# Nanobody variants against an ACB domain-containing protein

The target was an ACB domain-containing protein from Protostomia.

Target sequence: MNTNEGMQKDIILGVNAIRTNRHEQFERAAEAVKALTKRPTDDELLELYALFKQATLGDNNTSKPGMLDLKGKVKWEAWNKKKGTSQEVAKQAYIDYVNQLIEKYK

Starting nanobody, numbered sequentially along the chain: QVQLVESGGGLVQAGGSLRLSCAASGFTFSAFDMAWFRRAPGKEREFVAAISSSGDSTYYTDSVKGRFTISRDHAKNTVSLQMNSLRPEDTAVYYCARAIIFAWDFYEDEFSYWGQGTRVTVSA

Structure prediction before any mutation:
């Protein structure tokens, strides 16, 4: 029944369904990366990493790794470059990027 | 809704054995690399062992090689850690974790979902 209270419930349920659907797509995208027929380049893997961190944790608020930790610095900087991107936008960006990689590595 | 639940911890004498288990739910378990980490009292969480999504590749930190065996069961959605020849320095809370994509260096920043941990105490 679509009373005023029922309409508010429908709106809330619709927003939750959109967020649930995106989360499911996000997890399926993470799964799909593992099934690619060829290993993505290091730069592509770094982009996937950064988008995943932004999507799941939000902005990078951690301390920059020390000078001698080159691999940690590269990962940290890639994530840090996503600062300001909301988690929902980052989830969608991740999904879109995975779809690009799937097409590239057909 | 990703959940990882560790079990199997307890108190054991040095030289003894324990088998840890991690029950996974809320994701396609067979698609992801999995790992065990541990946190000893007063220390940072450190890598222990990892297993590839297929189960074909395993990796261990040096201090546990030959003593610990990681395995996975895709039918039960579990990751296990068989710990033999236990030493007092193996005393820690053990955590199960899911890799983001893969682990470059097996640092915890490459893992995204974590269990609550199971405590292992090895007495002298």
């Amino acid at each position: 029944m679509n009373t005023n209270e029922g309409m508010q419930k429908d709106i809330i349920l619709g927003v939750n369904a959109i967020r649930t659907n995106r989360h499911e797509q996000f997890e399926r995208a993470a799964e799909a990366v593992k099934a690619l027929t060829k290993r993505p380049t290091d730069d592509e893997l770094l982009e996937l990493y950064a988008l995943f961190k932004q999507a799941t944790l939000g902005d990078n608020n951690t301390s920059k790794p020390g000078m001698l930790d080159l691999k940690g610095k590269v990962k940290w900087e890639a994530w840090n470059k996503k600062k300001g991107t909301s988690q929902e936008v980052a989830k969608q960006a991740y999904i879109d990027y995975v779809n690009q990689l799937i097409e590239k590595y057909k | 809704q990703v959940q990882l639940v560790e079990s199997g911890g307890g108190l054991v004498q040095a030289g003894g054995s324990l088998r840890l288990s991690c029950a996974a739910s809320g994701f396609t378990f067979s698609a992801f690399d999995m790992a065990w980490f541990r946190r000893a009292p007063g220390k940072e969480r450190e890598f222990v062992a990892a297993i590839s999504s297929s189960g074909d590749s395993t990796y261990y930190t040096d201090s546990v090689k030959g003593r610990f065996t990681i395995s996975r069961d895709h039918a039960k959605n579990t990751v296990s850690l068989q710990m033999n020849s236990l030493r007092p320095e193996d005393t820690a809370v053990y955590y199960c974790a899911r890799a983001i994509i893969f682990a470059w260096d097996f640092y915890e920043d490459e893992f995204s979902y974590w269990g609550q941990g199971t405590r292992v105490t090895v007495s002298a």

All structures and binding effects described here came from computation rather than measurement.

## Step 1: A31S, D105G and S112A

When A31S, D105G and S112A were made in the starting nanobody, predicted binding went down. In the binder's CDR3, D105 had formed a salt bridge with target K71 and S112 had rested against target F52, while A31 in CDR1 only grazed target E31 and K34. The variant could not be placed reliably on the target. Losing the charge pair was a plausible cause, but the mutations were not tested separately. The start remained the working design.

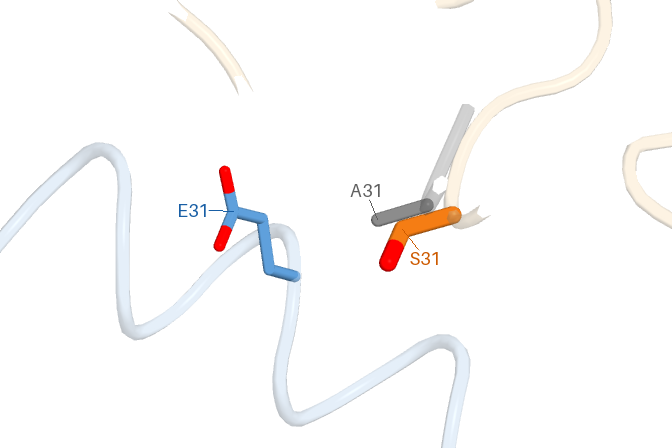
A31S beside target E31, with the old side chain in gray, the new one in orange and the target in blue. In every panel, a dashed line is a polar contact in that particular model; the description keeps to bonds found in a majority of the models.

## Step 2: F102S

The F102S variant's affinity was estimated to be lower than that of the working design. F102 in CDR3 had lain against L45 on a target helix, and with serine no dependable binding pose emerged. A small polar side chain probably could not cover the surface that the ring had covered, and the mutation was dropped.

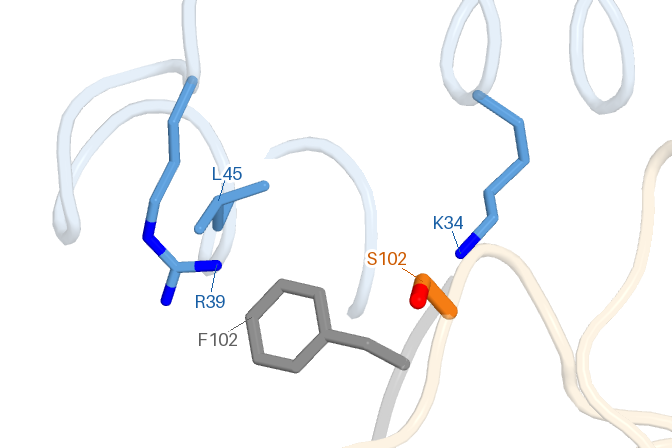
F102S laid onto the earlier design's pose, near target K34, R39 and L45.

## Step 3: F102Y

The predicted outcome of F102Y for engagement of the target was an improvement. Tyrosine kept the contact with target L45 and also reached target K34. Its ring preserved the bulk that serine lacked, and its hydroxyl may have suited a spot where nonpolar surface met charged side chains. F102Y entered the working design.

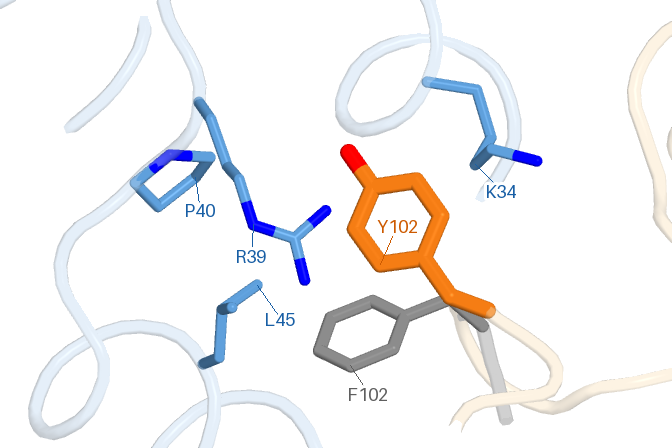
F102Y among target K34, R39, P40 and L45.

## Step 4: D33E, Y107R and Y113H

Grafting D33E, Y107R and Y113H onto the working design greatly loosened its modelled grip. D33 in CDR1 had made a salt bridge with target K34. In CDR3, Y113 had hydrogen-bonded to target E27 and packed against both it and target F52, whereas Y107 only brushed target K75.

The new contacts were too uncertain to read. A longer acid could have misaligned the salt bridge, arginine could have repelled the nearby lysine, and histidine may have lacked tyrosine's reach. None of the mutations was kept.

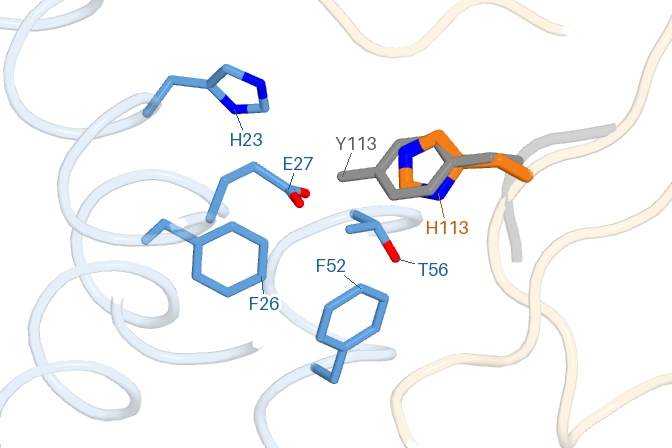
Y113H overlaid on the earlier design's pose, with target E27, F52 and T56.

## Step 5: I101L

The computed change in binding for I101L was a decrease. I101 in CDR3 had nestled against target L45 and L48, with a backbone hydrogen bond to target K34. Leucine retained that bond and the L45 contact, but exchanged target L48 for V33. Since the two side chains are similar in size and hydrophobicity, the result suggested that this patch preferred isoleucine's branching. Isoleucine stayed.

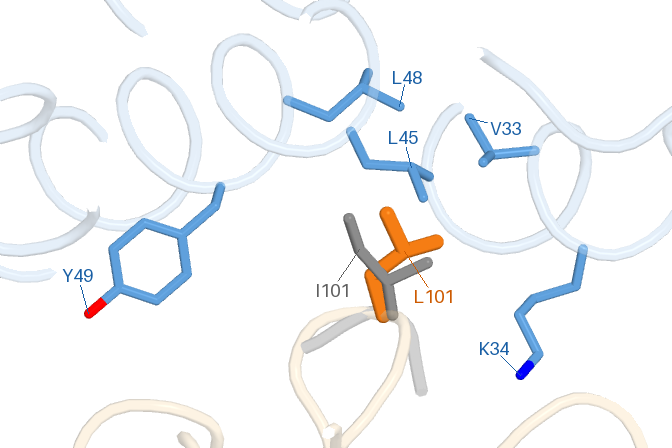
I101L with target V33, K34, L45 and L48.

## Step 6: T28H, S53Q and Y113K

With T28H, S53Q and Y113K in the binder, predicted binding fell sharply. T28 in CDR1 had touched and hydrogen-bonded to target E31, Y113 had spanned target E27 and F52, and S53 in CDR2 had no consistent partner. The variant gave no trustworthy complex and was set aside. Lysine could in principle pair with a glutamate, but it would be a poor substitute for a ring against target F52. That explanation remained tentative because the other mutations came with it.

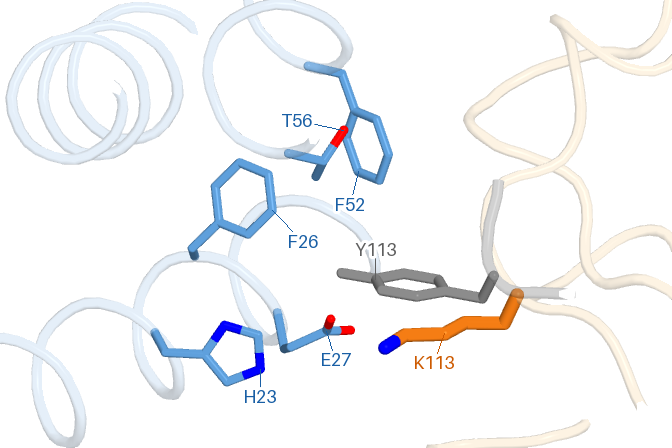
Y113K near target H23, F26, E27 and F52.

## Step 7: I100V

The I100V variant's affinity was estimated to be far below that of the working design. I100 in CDR3 had sat against Y49, F52 and K53 along a target helix, and the valine variant had no well-defined pose. Valine is only one carbon smaller, so the size of the loss suggested that this hydrophobic site needed to be filled closely. I100 was retained.

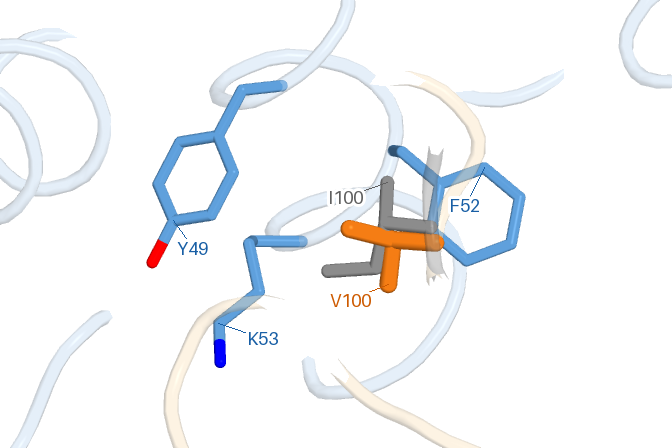
I100V placed on the earlier design's pose, beside target Y49, F52 and K53.

## Step 8: F27N, I101Y and Y102D

For F27N, I101Y and Y102D, the computed outcome was a large loss of engagement. Binder I101 had contacted target L45 and L48, and binder Y102 had contacted target K34 and L45. F27 in CDR1 had only skimmed target E27. No reliable pose showed what replaced these contacts. Crowding at position 101 and a charge in place of the ring at 102 were both plausible costs, and removing F27 might have unsettled its own loop. The set was rejected.

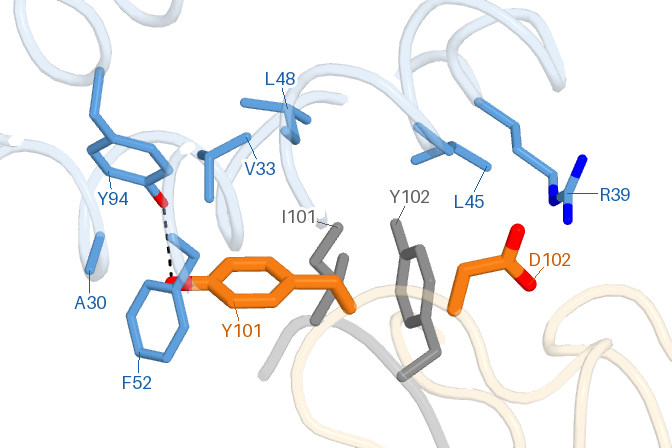
I101Y and Y102D with target V33, R39, L45 and L48.

## Step 9: F32H, E110D and S112A

Adding F32H, E110D and S112A to the working design greatly improved its predicted grip. In CDR1, F32 had leaned on target A30 and E31, while histidine kept only A30. In CDR3, D110 preserved the salt bridge that E110 had made with target K75, and A112 lay against target F52 as serine had.

These contacts did not explain so large a gain. Alanine may have been a better nonpolar partner for the ring, and the shorter acid may have held the lysine with less flexibility, but this step could credit no single mutation. All three were carried forward.

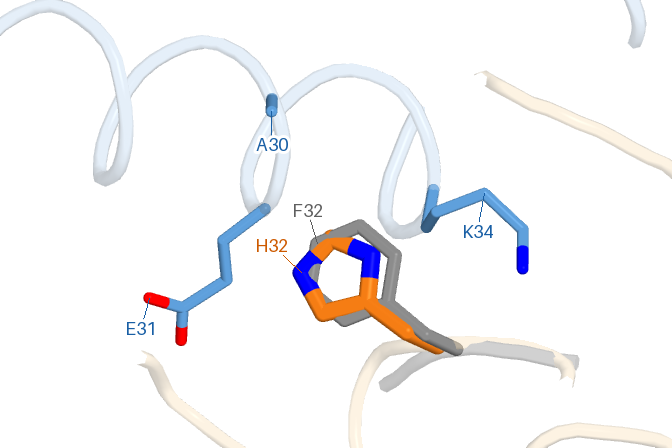
F32H beside target A30, E31 and K34.

## Step 10: H32K

For H32K, the predicted change in binding was a large decrease. Binder H32 had rested on target A30, and the lysine variant could not be positioned with confidence. Although target E31 offered an opposite charge nearby, target K34 was close too. A long cationic chain may have been repelled there, or may have fitted less well than a ring. Histidine stayed.

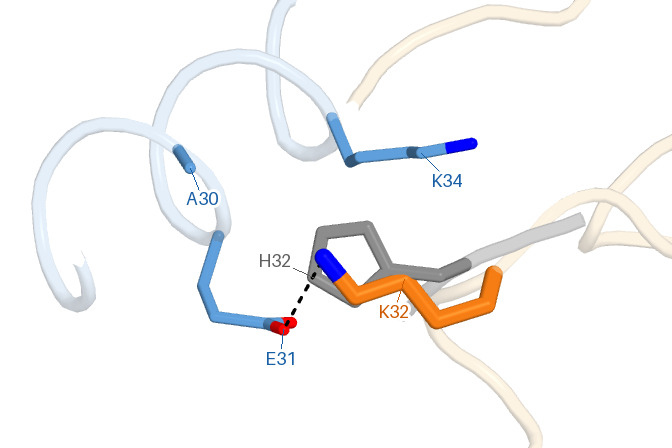
H32K with target A30, E31 and K34.

## Step 11: Y102F

When the reversion Y102F was made, modelled binding went down. In the working design, Y102 now lay against target K34 and the target loop residue R39. Phenylalanine kept both and added target L45, and binder D109 gained packing against target K75. However, binder A31 lost its backbone hydrogen bond to target K34. The hydroxyl may have favored a seating that allowed this bond, which the extra packing apparently did not make up for. Tyrosine was kept.

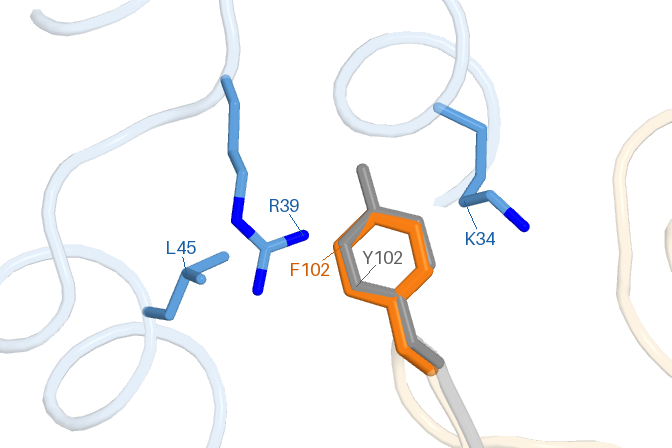
Y102F among target K34, R39 and L45.

## Step 12: S53I, D110G and Y113V

The affinity of the variant carrying S53I, D110G and Y113V was estimated to be much lower than the working design's. Binder D110 had paired with target K75, and binder Y113 had hydrogen-bonded to target E27 while covering target F52 and T56. Binder S53 made only glancing contact with target K34. The variant's pose was unresolved, but glycine could not supply the charge, nor valine the hydroxyl and ring. Either loss could have mattered, and the set was discarded.

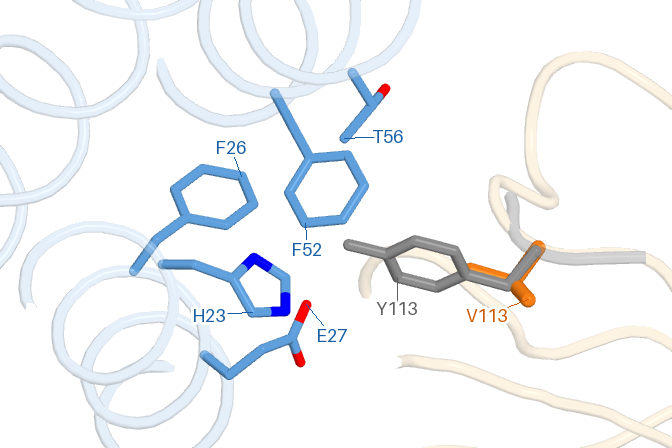
Y113V superimposed on the earlier design's pose, near target E27, F52 and T56.

## Step 13: H32F

The predicted result of H32F was a loss of engagement. Phenylalanine kept target A30 and regained target E31, and binder Y102 picked up target L45. As in step 11, though, the backbone hydrogen bond between binder A31 and target K34 disappeared.

This reversion isolated position 32 and supported a share for histidine in the gain at step 9. Its smaller, more polar ring may have let CDR1 settle where the backbone bond could form. H32 remained in the working design.

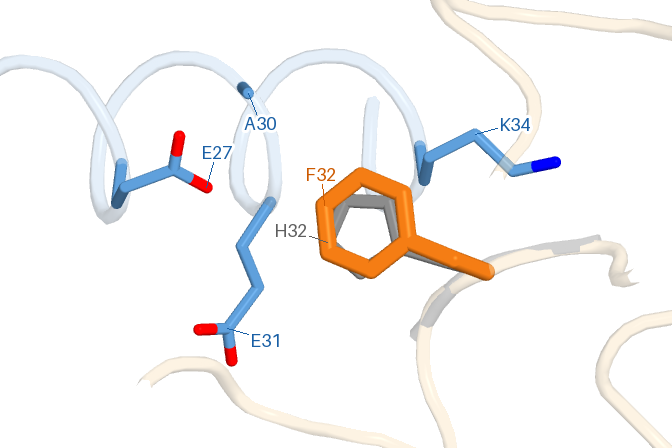
H32F near target E27, A30, E31 and K34.

## Step 14: I100F, I101Y and Y102F

Grafting I100F, I101Y and Y102F onto the working design severely weakened its computed hold. This CDR3 stretch had met target Y49, F52 and K53 through I100, target L45 and L48 through I101, and target K34 and R39 through Y102. No convincing arrangement was found for the variant. Y102F alone had cost less, which suggested that one or both rings replacing the isoleucines were too bulky. The mutations were not adopted.

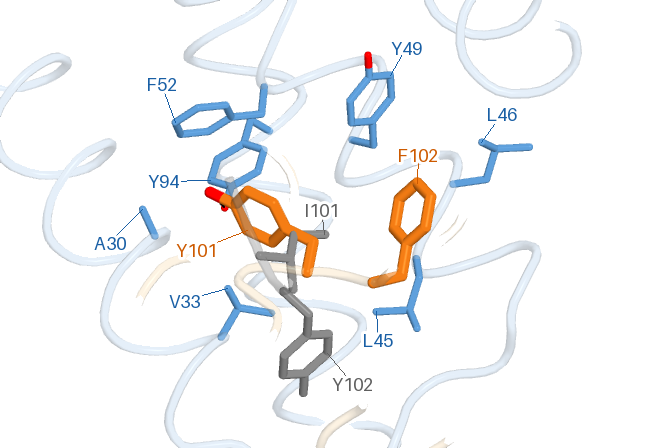
I101Y and Y102F with target V33, L45, Y49 and F52.

## Step 15: R98D

The modelled binding change for R98D was a steep decrease. R98, at the base of CDR3, had formed a salt bridge with target E27, and the aspartate variant had no credible pose. Reversing the charge probably turned an attraction into a repulsion, besides shortening the side chain's reach. Arginine was retained.

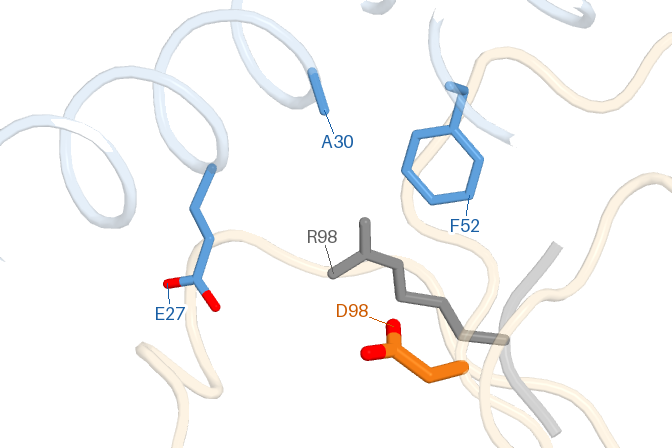
R98D with target E27, A30 and F52.

## Step 16: A112W

Once A112W was introduced, predicted binding dropped a long way. Binder A112 had fitted against target F52, and with tryptophan the placement of the nanobody became uncertain. Both serine and alanine had been accommodated here, so the likeliest reading was that there was too little room for a large ring, even beside an aromatic partner. Alanine stayed.

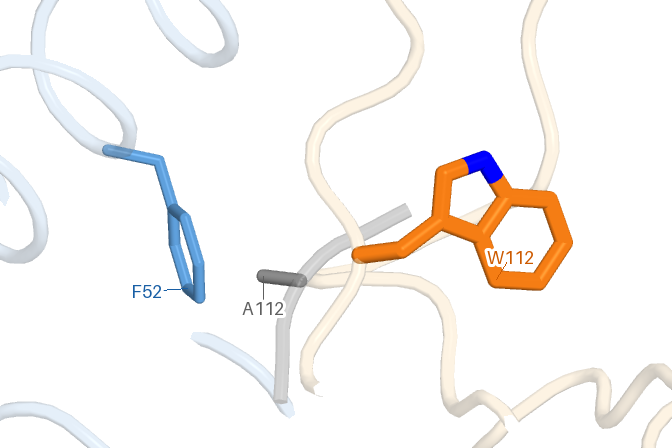
A112W laid onto the earlier design's pose, beside target F52.

## Step 17: S53D

The S53D variant's affinity was estimated to be far lower than that of the working design. S53 in CDR2 had scarcely reached target K34, and the variant yielded no reliable complex. The contacts did not explain the loss, since an acid near a lysine might have been expected to help. The mutation was left out.

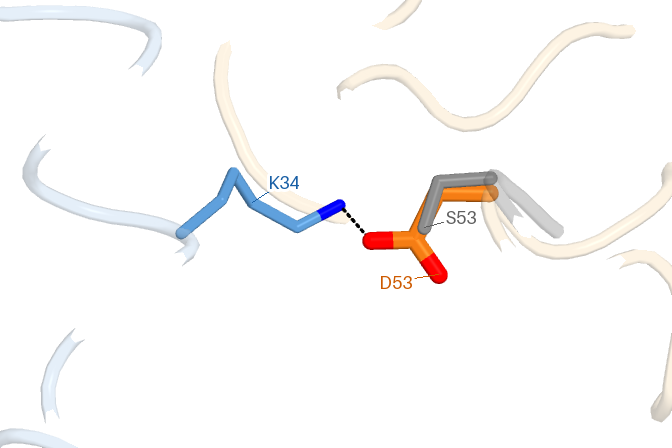
S53D beside target K34.

## The design with F32H, F102Y, E110D and S112A

The best design overall was the working design from step 9, which combined F32H, F102Y, E110D and S112A. It was predicted to bind far better than the start, and its interface was modelled with moderate confidence.

Final sequence: QVQLVESGGGLVQAGGSLRLSCAASGFTFSAHDMAWFRRAPGKEREFVAAISSSGDSTYYTDSVKGRFTISRDHAKNTVSLQMNSLRPEDTAVYYCARAIIYAWDFYEDDFAYWGQGTRVTVSA

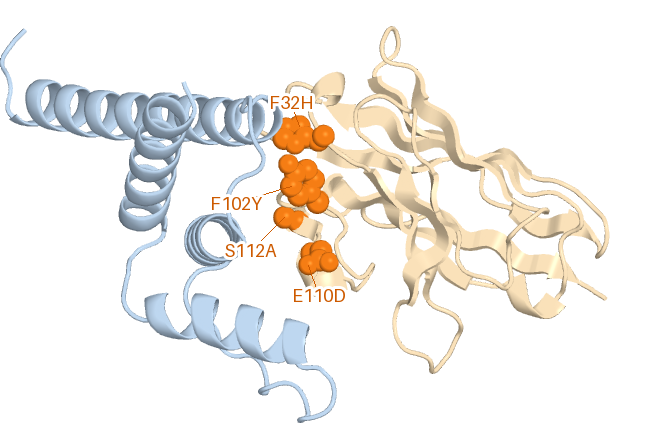
The whole final complex, with the target in pale blue, the binder in pale orange and the side chains that differ from the start as orange spheres.

## What the predictions favored against this target

The predictions favored a closely fitted hydrophobic center in CDR3, with binder I100 against target Y49, F52 and K53, and binder I101 against target L45 and L48. Tyrosine was preferred at binder position 102, beside target K34 and R39. Target F52 was also met by a small residue at binder position 112 and by binder Y113, which hydrogen-bonded to target E27. Every variant lacking Y113 fared much worse, although each carried other mutations.

Around this center, the favored design matched the target's charges: binder R98 paired with target E27, binder D33 with target K34, and binder D105, D109 and D110 with target K75. Of these, only R98 was tested alone. In CDR1, T28 hydrogen-bonded to target E31, and histidine was the best residue tried at position 32, possibly because it allowed the backbone bond from binder A31 to target K34.

The predictions argued against even conservative replacements for the binder's two central isoleucines, and against serine at 102, tryptophan at 112, lysine at 32 or aspartate at 53 or 98. An opposite charge nearby was not enough to justify a new charged residue, and added packing did not improve predicted binding when that backbone bond was lost with it.